Client: The target here is an anti-sigma factor antagonist from Saccharopolyspora erythraea, possibly one domain of it. The binder is a 79-residue helical miniprotein.
Target sequence: MLANTPGTPQSETTRAPTGGVSGPTAGLPLRLRLDFTDPELAVLSASGELDALTTPALADLLWPRLMSKLSAIVVDLSGLRFLGVAGLELLVAANRYAQHRGIAFGVVNNTRTVDRALAAGGLDRTLVCYDSASEARAAVLTDGSGTSEAFVPQSRRAPVD
Starting binder sequence: ELLPFKLAYFMIKMLKKALKKGKLSKEERKKLEQLIKAFEKKVKTIESLADVFDVFDEDMEKAGIDDDFLDRIFAAQAR

Predicted complex (target, then binder):
């Protein structure tokens, strides 16, 4: 018995909070998470409120990614309950710089709160938006398709019960 | 509209954070300091987002900084 039996790790230690959480957001109204499951794609998730007080925390996490060699960046806003002008400005700036660097840039937006904020800021035609992180990942990893708006018919307009 | 100065301030802030982390060689630190000093002087005169990118790229080149340098600095910071 060559018992390389324990050579197969059984535990999915996906709950380790090390390295994957680097935002200074503990106890703040904004929570941030950075995910590198795909090695050339950074997924940055934000939940809570993105306003003038909290936007710097997102910027601190986002800009190093924009200055790295990545194929794509996705910012997942589906957890936001508020998106103010400061957050909108950061997203536009990040998108423009990503284009400058040749990094595919996508935004996940599947709530009415974020949808209204983007539309009010005139950004719904500037940012490439997807309804889900899986849609965004697929689009940005196939390259070039990140320029198309990821509109999923009726999926964002939940029927009124 | 988006203010070019806000973008430039974010970029300067990130560069200064990289200096303070203390993970740079003497040569890397010198180059980064040169970039920050040059870019800071121009921030108040930048009038468009395209100018921000052009000015930054020019200042990077003058400091001897390329994309590989940025990747080393900022990828290490994320870890």
């Amino acid at each position: 018995m060559l018992a390389n039996t324990p050579g197969t790790p059984q535990s999915e230690t996906t709950r380790a909070p090390t390295g994957g959480v680097s935002g200074p957001t503990a106890g703040l109204p904004l929570r941030l998470r950075l995910d590198f499951t795909d090695p050339e794609l950074a997924v940055l998730s934000a939940s809570g409120e993105l306003d003038a007080l909290t936007t710097p925390a997102l910027a601190d996490l986002l800009w190093p990614r924009l200055m790295s060699k990545l194929s794509a960046i996705v910012v997942d806003l589906s957890g936001l309950r508020f998106l103010g002008v400061a957050g909108l400005e950061l997203l536009v700036a990040a998108n423009r710089y990503a284009q400058h660097r040749g990094i595919a840039f996508g935004v996940v937006n599947n709530t009415r709160t974020v949808d209204r904020a983007l539309a009010a800021g005139g950004l719904d035609r500037t940012l490439v938006c997807y309804d889900s992180a899986s849609e965004a990942r697929a689009a940005v990893l196939t390259d070039g398709s990140g320029t198309s708006e990821a509109f999923v018919p009726q999926s964002r307009r939940a029927p009124v019960d | 509209e988006l203010l070019p100065f806000k973008l430039a301030y974010f970029m300067i802030k990130m560069l200064k954070k990289a200096l303070k982390k203390g993970k740079l060689s003497k040569e890397e630190r010198k180059k980064l300091e040169q970039l920050i000093k040059a870019f800071e002087k121009k921030v108040k005169t930048i009038e468009s987002l395209a100018d921000v990118f052009d000015v930054f790229d020019e200042d990077m080149e003058k400091a001897g900084i390329d994309d590989d340098f940025l990747d080393r600095i900022f990828a290490a910071q994320a870890r």
What is this protein, and where does the binder sit?

Consultant: Proteins of this family relieve the inhibition of sigma factors by binding the anti-sigma factors that hold them. The site is made of two helical stretches of the target, Ala59 to Met67 and Glu89 to Arg101, plus the loop residues Ser68 and Lys69. Its greasy middle includes Trp63, Pro64, Met67 and Ala93. Around that lie acidic Asp60 and Glu89, and basic Lys69, Arg96 and Arg101. The binder covers it with helices 1, 3 and 4. Every interface discussed here is a computer model, and the effects on binding are predictions scored from those models, not laboratory measurements.

Client: Round 1 pairs Leu7Met on helix 1 with Phe74Met on helix 4. Leu7 packs against the target's Trp63 and Ala93. Phe74 covers the target's Pro64 and Met67, and its backbone hydrogen-bonds to Arg65. What happens?

Consultant: The pair comes out ahead in the prediction, so both methionines join the baseline. Each keeps the contacts of the residue it replaces. Nearby, the binder's Phe56 and Leu70 now reach the target's Met67 and Gln77 reaches Pro64, while Met11 lets go of Met67. Perhaps flexible methionines let the neighbours settle better, but the two edits can't be told apart.

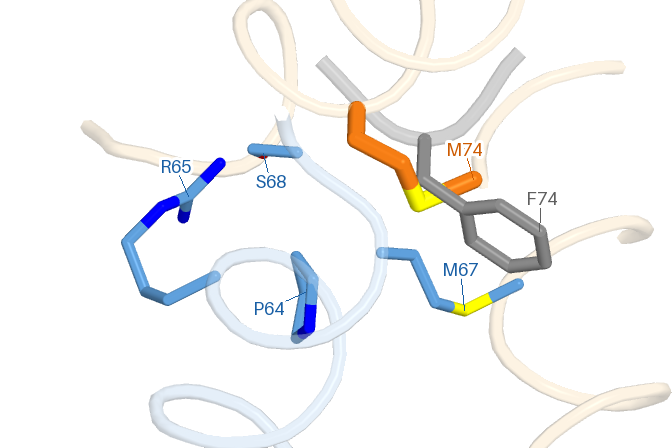
Phe74Met on the binder, with the old side chain in gray, the new one in orange and the target's Pro64, Arg65, Met67 and Ser68 in blue. Only one of the repeated predictions is pictured each time, with dashes for its possible hydrogen bonds; the description keeps to bonds found in a majority of the models.

Client: Round 2 tries Met14Phe and Lys20Arg, both on helix 1. Met14 lies against the target's Asp60, Trp63 and Pro64; Lys20 has no steady partner.

Consultant: In the prediction this comes out far behind the baseline, which stays put. Phe14 holds only Pro64, and the binder's Met11, Leu49 and Gln77 lose their grips on the target's Tyr97, Arg96 and Pro64. A stiff ring probably suits this spot less than a pliable chain. Lys20Arg keeps its charge and touches nothing either way, though its share is untested.

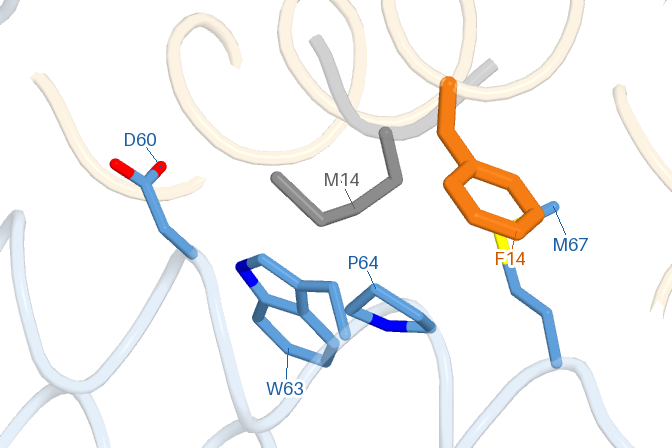
Met14Phe on the binder, near the target's Asp60, Trp63, Pro64 and Met67.

Client: Round 3 combines Asp54Val on helix 3 with Met74Trp on helix 4. Asp54 only grazes the target's His100. Met74 covers Pro64 and Met67 and keeps the backbone hydrogen bond to Arg65. Does a larger aromatic help?

Consultant: No, the pair comes out far behind in the prediction. Trp74 still covers Pro64 and Met67, but the backbone bond to Arg65 is gone. On helix 1, Met11 loses the target's Trp63 and Tyr97, and Met14 loses Trp63; a new hydrogen bond from the binder's Asp57 to Tyr97 doesn't make up for it. Trp74's bulk may be the cause, with Asp54Val's part unknown.

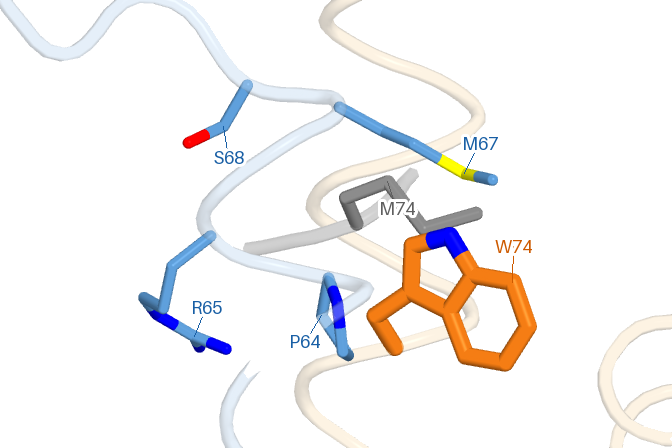
Met74Trp on the binder, beside the target's Pro64, Arg65, Met67 and Ser68.

Client: Round 4 lengthens two acids: Asp57Glu on helix 3 and Asp67Glu on helix 4. Asp57 hydrogen-bonds to and packs against the target's His100. Asp67 forms a salt bridge with Arg101 and rests on Lys69.

Consultant: The result is level with the baseline in the prediction, and the baseline is unchanged. Glu57 keeps His100, and Glu67 keeps the salt bridge but not the packing on Lys69. Two lighter contacts also go, Met14 to Trp63 and Gln77 to Pro64. Preserving both negative charges plausibly explains the small effect.

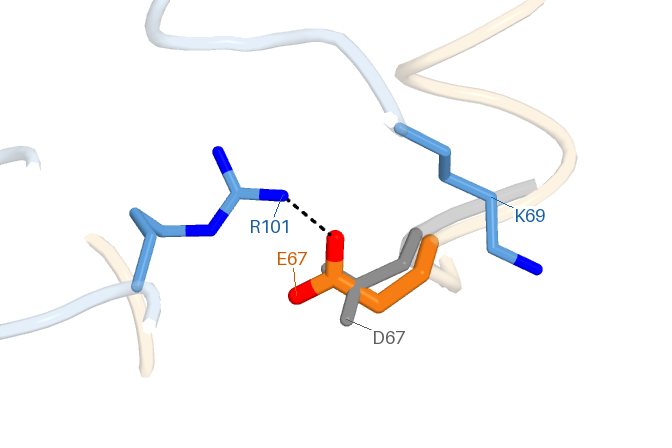
Asp67Glu on the binder, facing the target's Lys69 and Arg101.

Client: Round 5 removes charge at two places, with Lys13Ala on helix 1 and Asp68Tyr on helix 4. Lys13 pairs with the target's Asp60, and Asp68 with Lys69.

Consultant: This one comes out far behind in the prediction. Ala13 has no steady contact, and Tyr68 packs against Lys69 without the salt bridge. Gln77 also leaves Pro64. Losing two opposite-charge pairs is the likely reason, but nothing here shows which matters more.

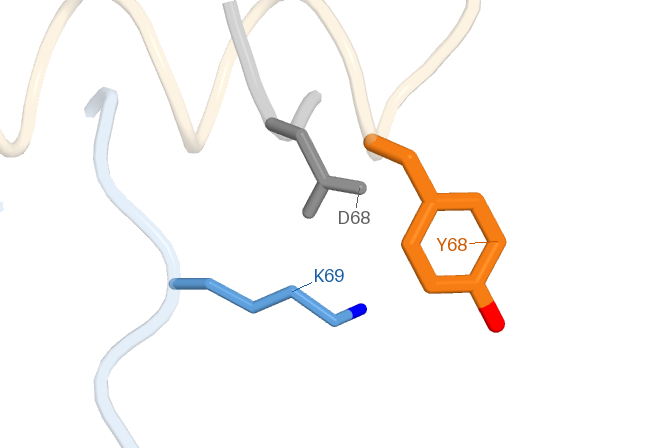
Asp68Tyr on the binder, beside the target's Lys69.

Client: Round 6 puts Asp67Glu together with Leu70Val, both on helix 4. Asp67 has its Arg101 salt bridge and Lys69 packing; Leu70 sits on the target's Met67.

Consultant: The pair comes out far behind the baseline in the prediction. Yet Glu67 keeps the salt bridge and Val70 still touches Met67. Beyond Glu67's lost packing on Lys69, only Met11's contact with Tyr97 and Gln77's with Pro64 disappear. Those changes hardly explain so large a drop. Asp67Glu was part of a level pair in Round 4, so suspicion falls on the smaller valine, without proof.

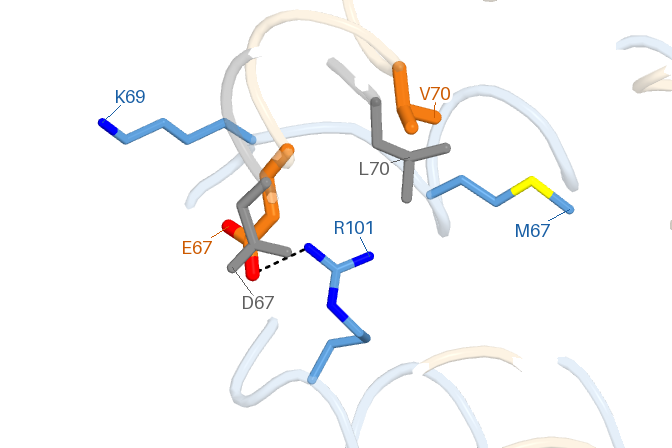
Asp67Glu and Leu70Val on the binder, near the target's Met67, Lys69 and Arg101.

Client: Round 7 stays on helix 3, with Phe53Asn and Asp57Glu. Phe53 packs across the target's Arg96, Tyr97 and His100, while Asp57 bonds to His100.

Consultant: It comes out behind in the prediction. Asn53 reaches only His100, and Glu57 has no steady contact. Met11 and Met14 both gain the target's Met67, which isn't enough. A small polar side chain probably covers this surface poorly, though Glu57's lost bond may contribute.

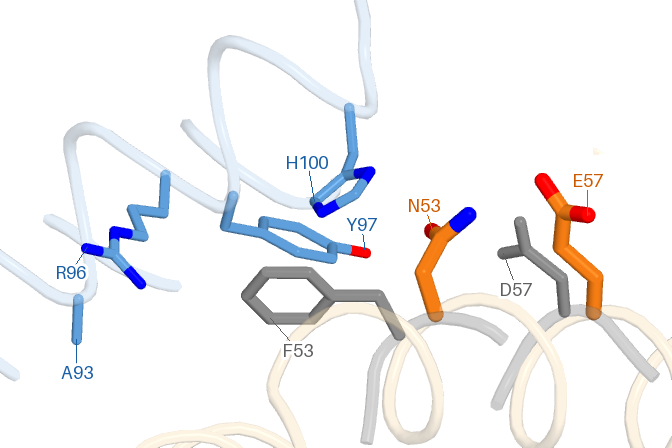
Phe53Asn and Asp57Glu on the binder, near the target's Ala93, Arg96, Tyr97 and His100.

Client: Round 8 has Leu15Ile on helix 1 and Gln77Leu on helix 4. Leu15 packs on the target's Met67, Gln77 on Pro64.

Consultant: Predicted binding is level with the baseline, so neither edit is kept. Ile15 makes only slight contact with Met67, and Leu77 stays on Pro64. Both sites seem tolerant, perhaps because each swap leaves a side chain able to make greasy contact.

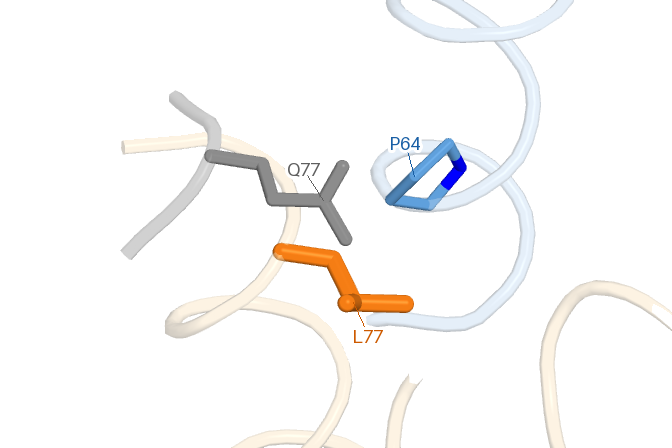
Gln77Leu on the binder, next to the target's Pro64.

Client: Round 9 takes two neighbours on helix 4, Leu70Tyr and Asp71Glu. Leu70 covers the target's Met67. Asp71 packs on Ser68 and Lys69, and its side chain hydrogen-bonds to the backbone of Lys69.

Consultant: The prediction puts this far behind. The model can't place the altered binder dependably, so there are no new contacts to read. A bulkier, more polar tyrosine and a longer acid could each disturb a close fit, but the round doesn't separate them.

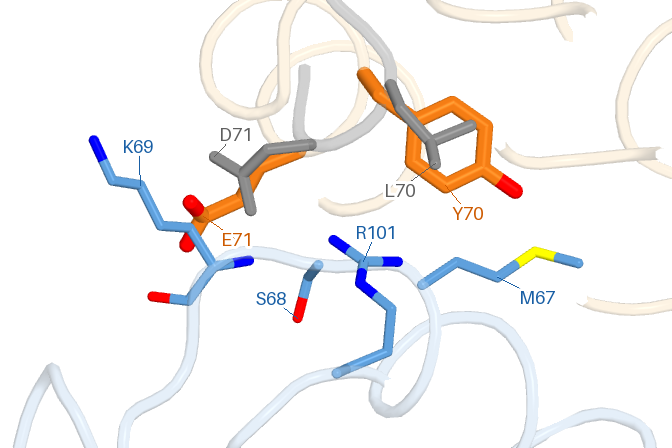
Leu70Tyr and Asp71Glu on the binder, near the target's Met67, Ser68, Lys69 and Arg101.

Client: Round 10 joins Leu3Val on helix 1 to Asp57Leu on helix 3. Leu3 packs on the target's Glu89 and Val92; Asp57 has its hydrogen bond to His100.

Consultant: This comes out far behind the baseline in the prediction, again without a trustworthy placement. Leucine can't supply the hydrogen bond that Asp57 gives His100, which is a reasonable suspect. Leu3Val also trims a greasy contact, so the blame stays shared.

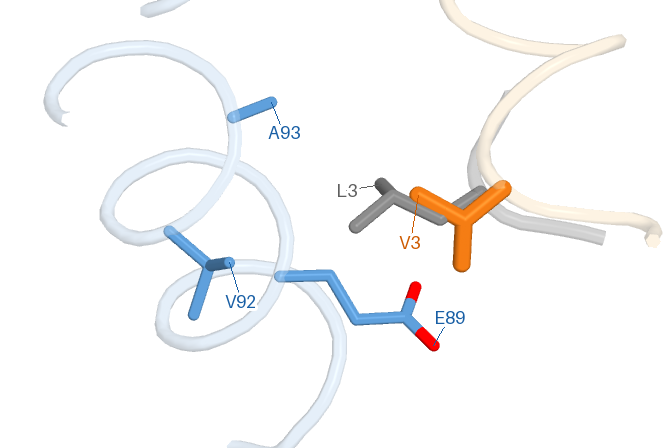
Leu3Val on the binder, laid onto the earlier design's pose, near the target's Glu89, Val92 and Ala93.

Client: Round 11 is a single edit, Lys17Arg on helix 1. In the baseline, Lys17 has no steady contact, although the target's Asp60 is nearby.

Consultant: It comes out ahead in the prediction, and Arg17 joins the baseline. The new side chain just grazes Asp60, and Met14 gains the target's Met67. Keeping a positive charge near an acid makes sense, but such modest contact changes don't fully account for the gain.

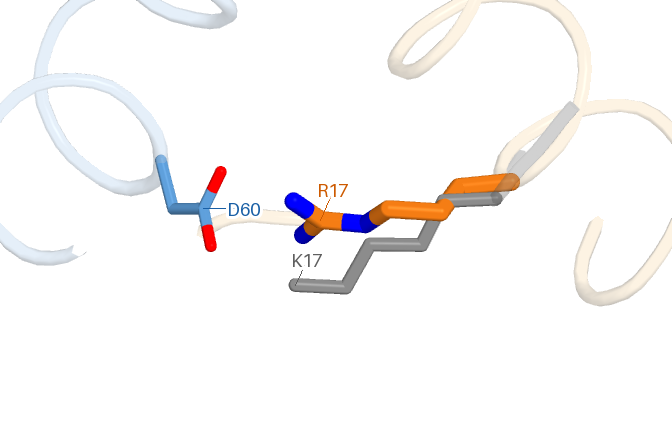
Lys17Arg on the binder, near the target's Asp60.

Client: Round 12 adds bulk twice, with Met11Phe on helix 1 and Ala50Tyr on helix 3. Met11 packs on the target's Trp63 and Tyr97, and Ala50 lightly brushes Arg96.

Consultant: The pair comes out far behind in the prediction, and the modelled placement is too uncertain to read contacts from. Crowding by two larger aromatic side chains is plausible, but which one does the harm is open.

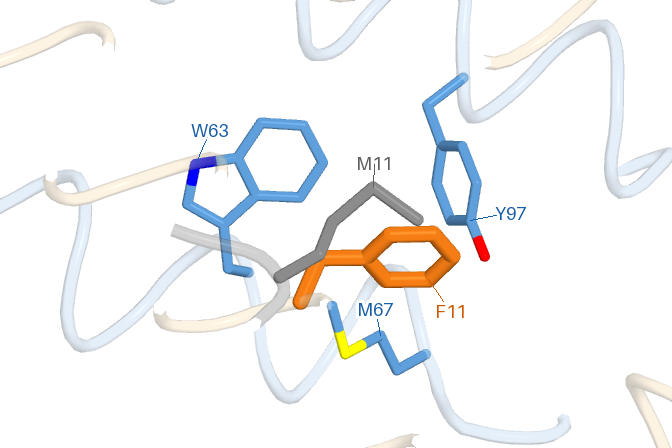
Met11Phe on the binder, near the target's Trp63, Met67 and Tyr97.

Client: Round 13 goes back to Met11, now as Met11Glu, alongside Asp68Trp on helix 4. Met11 still covers Trp63 and Tyr97, and Asp68 pairs with the target's Lys69.

Consultant: That too comes out far behind in the prediction, with no reliable placement. A charged side chain is a poor match for the greasy surface under position 11, and tryptophan can't replace the salt bridge to Lys69. Either could be responsible.

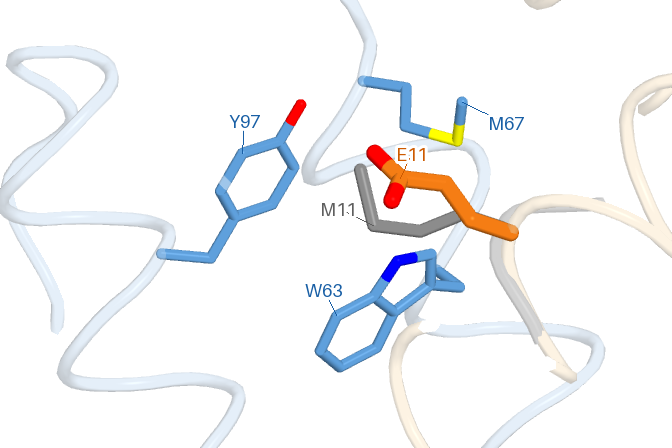
Met11Glu on the binder, laid onto the earlier design's pose, near the target's Trp63, Met67 and Tyr97.

Client: Round 14 makes one edit, Phe10Trp on helix 1. Phe10 packs on the target's Ala59. Is there room for more?

Consultant: Apparently so: the edit comes out ahead in the prediction, and Trp10 enters the baseline. It covers Ala59 and also Trp63 and Leu90. Met11 gains the target's Met67, and Met14 gains Asp60. The larger aromatic surface likely buries more of this greasy patch.

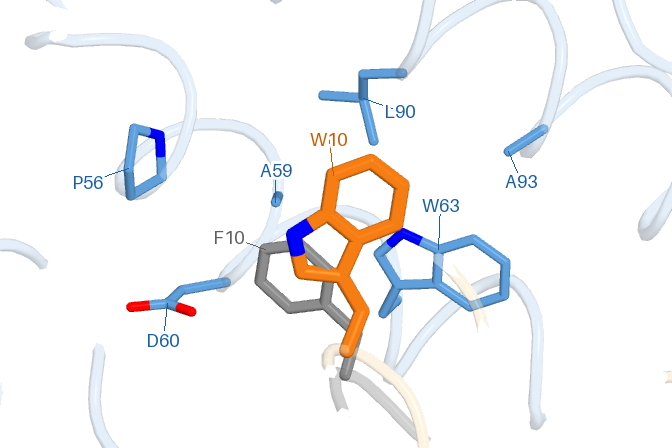
Phe10Trp on the binder, among the target's Pro56, Ala59, Asp60, Trp63, Leu90 and Ala93.

Client: Round 15 is Lys21Tyr, further along helix 1, where the lysine has no steady target contact.

Consultant: Nothing much moves, and the edit comes out even with the baseline in the prediction. Tyr21 finds no steady contact either, which fits a position outside the working interface.

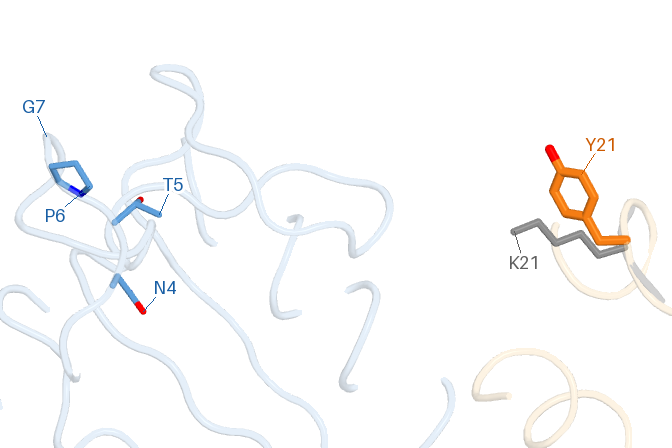
Lys21Tyr on the binder, with the target's Asn4, Thr5, Pro6 and Gly7.

Client: Round 16 is Met14Gln on helix 1. Met14 now packs on the target's Asp60, Trp63, Pro64 and Met67.

Consultant: The prediction calls it a tie, and methionine stays in the baseline. Gln14 hydrogen-bonds to Asp60 and still packs on the other three. The polar gain may offset some lost greasy character.

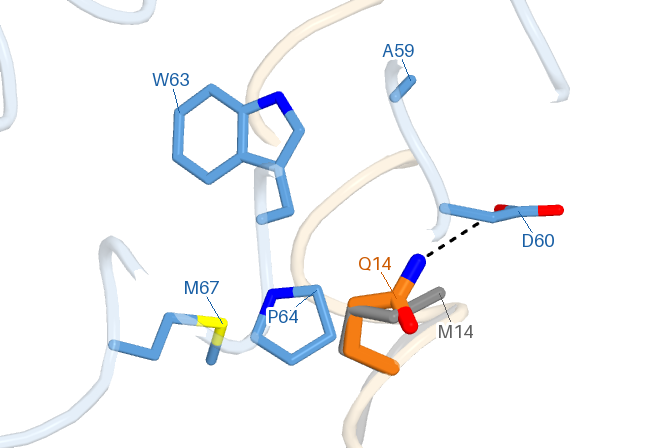
Met14Gln on the binder, near the target's Ala59, Asp60, Trp63, Pro64 and Met67.

Client: Round 17 tests Asp67Glu by itself. Asp67 holds its salt bridge to the target's Arg101.

Consultant: Alone, it is level with the baseline in the prediction. Glu67 keeps the salt bridge, so the charge seems to matter more than the length. This also strengthens the suspicion about Leu70Val in Round 6, though the baseline has changed since then.

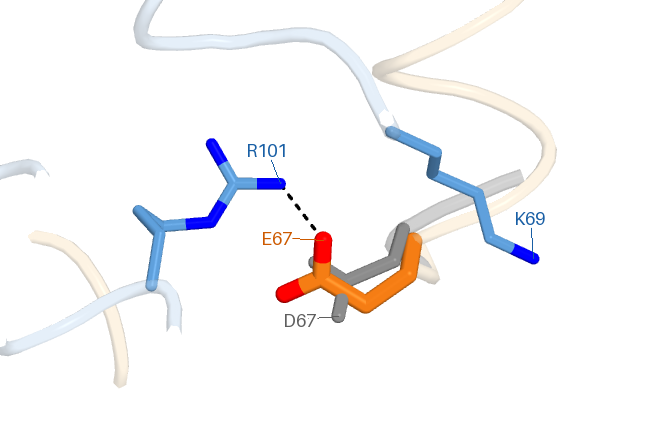
Asp67Glu on the binder, facing the target's Lys69 and Arg101.

Client: Round 18 pairs Ala50Glu with Phe53Ile on helix 3. Ala50 barely meets the target's Arg96, while Phe53 spans Arg96, Tyr97 and His100.

Consultant: The pair comes out ahead in the prediction, and both edits enter the baseline. Glu50 forms a salt bridge with Arg96, and Ile53 keeps all three of Phe53's contacts. Met7 gains the target's Tyr97, while Leu3 loses Ala93. The new opposite-charge pair is an attractive explanation, but the edits aren't tested apart.

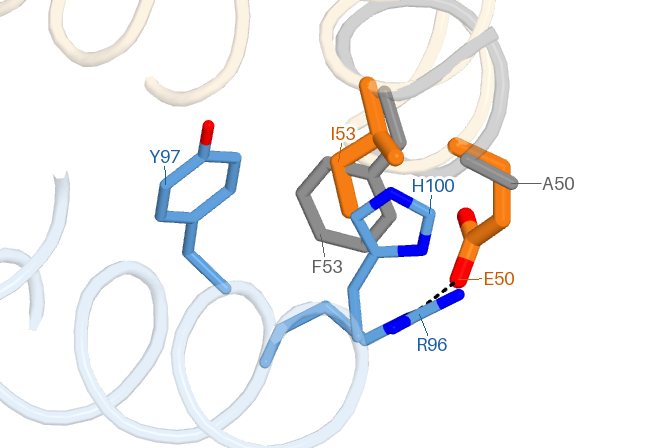
Ala50Glu and Phe53Ile on the binder, near the target's Arg96, Tyr97 and His100.

Client: Which design is best overall, then?

Consultant: The one from Round 18, carrying Leu7Met, Phe10Trp, Lys17Arg, Ala50Glu, Phe53Ile and Phe74Met. It comes out far ahead of the starting design in the prediction, with a confidently modelled interface.
Final binder sequence: ELLPFKMAYWMIKMLKRALKKGKLSKEERKKLEQLIKAFEKKVKTIESLEDVIDVFDEDMEKAGIDDDFLDRIMAAQAR

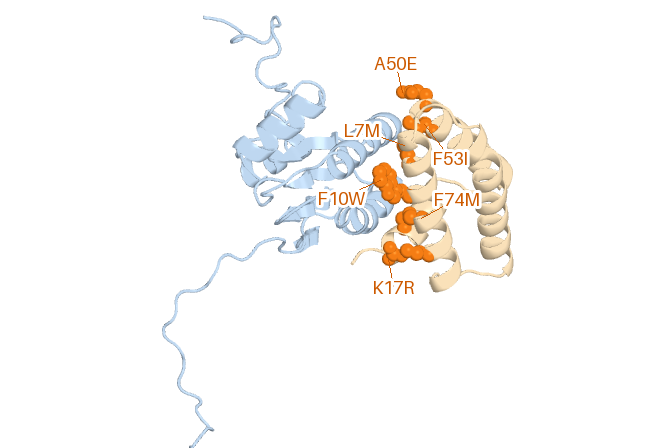
The whole final complex, with the target in pale blue, the binder in pale orange and the side chains that differ from the start as orange spheres.

Client: What does this target want from a binder?

Consultant: The predictions favor a greasy core ringed by matched charges. On helix 1, position 10 wants a broad aromatic, and tryptophan's gain stands on its own. Positions 7, 11 and 14 suit flexible, mostly greasy side chains against Trp63 and its neighbours; glutamine is also tolerated at 14. On helix 4, leucine at 70 and methionine at 74 serve the Pro64 and Met67 surface.

Around that core, keep a positive charge at 13 for the target's Asp60, and at 6 for Glu89, a pairing no round tests. Keep acids at 67 for Arg101, 68 for Lys69 and 57 for His100, and aspartate at 71 for the Lys69 backbone. Glutamate at 50 looks useful against Arg96. Position 53 wants a greasy side chain, and isoleucine can do the job.

Avoid stripping charge from 13 or 68, putting a charge at 11, or forcing extra bulk into 11, 14, 70 or 74. Most of those warnings come from paired edits, so they are leads rather than rules. The binder's Glu1 also lies near the target's Glu89, a like-charge closeness that remains untested. Whether any of these designs really binds is still unknown.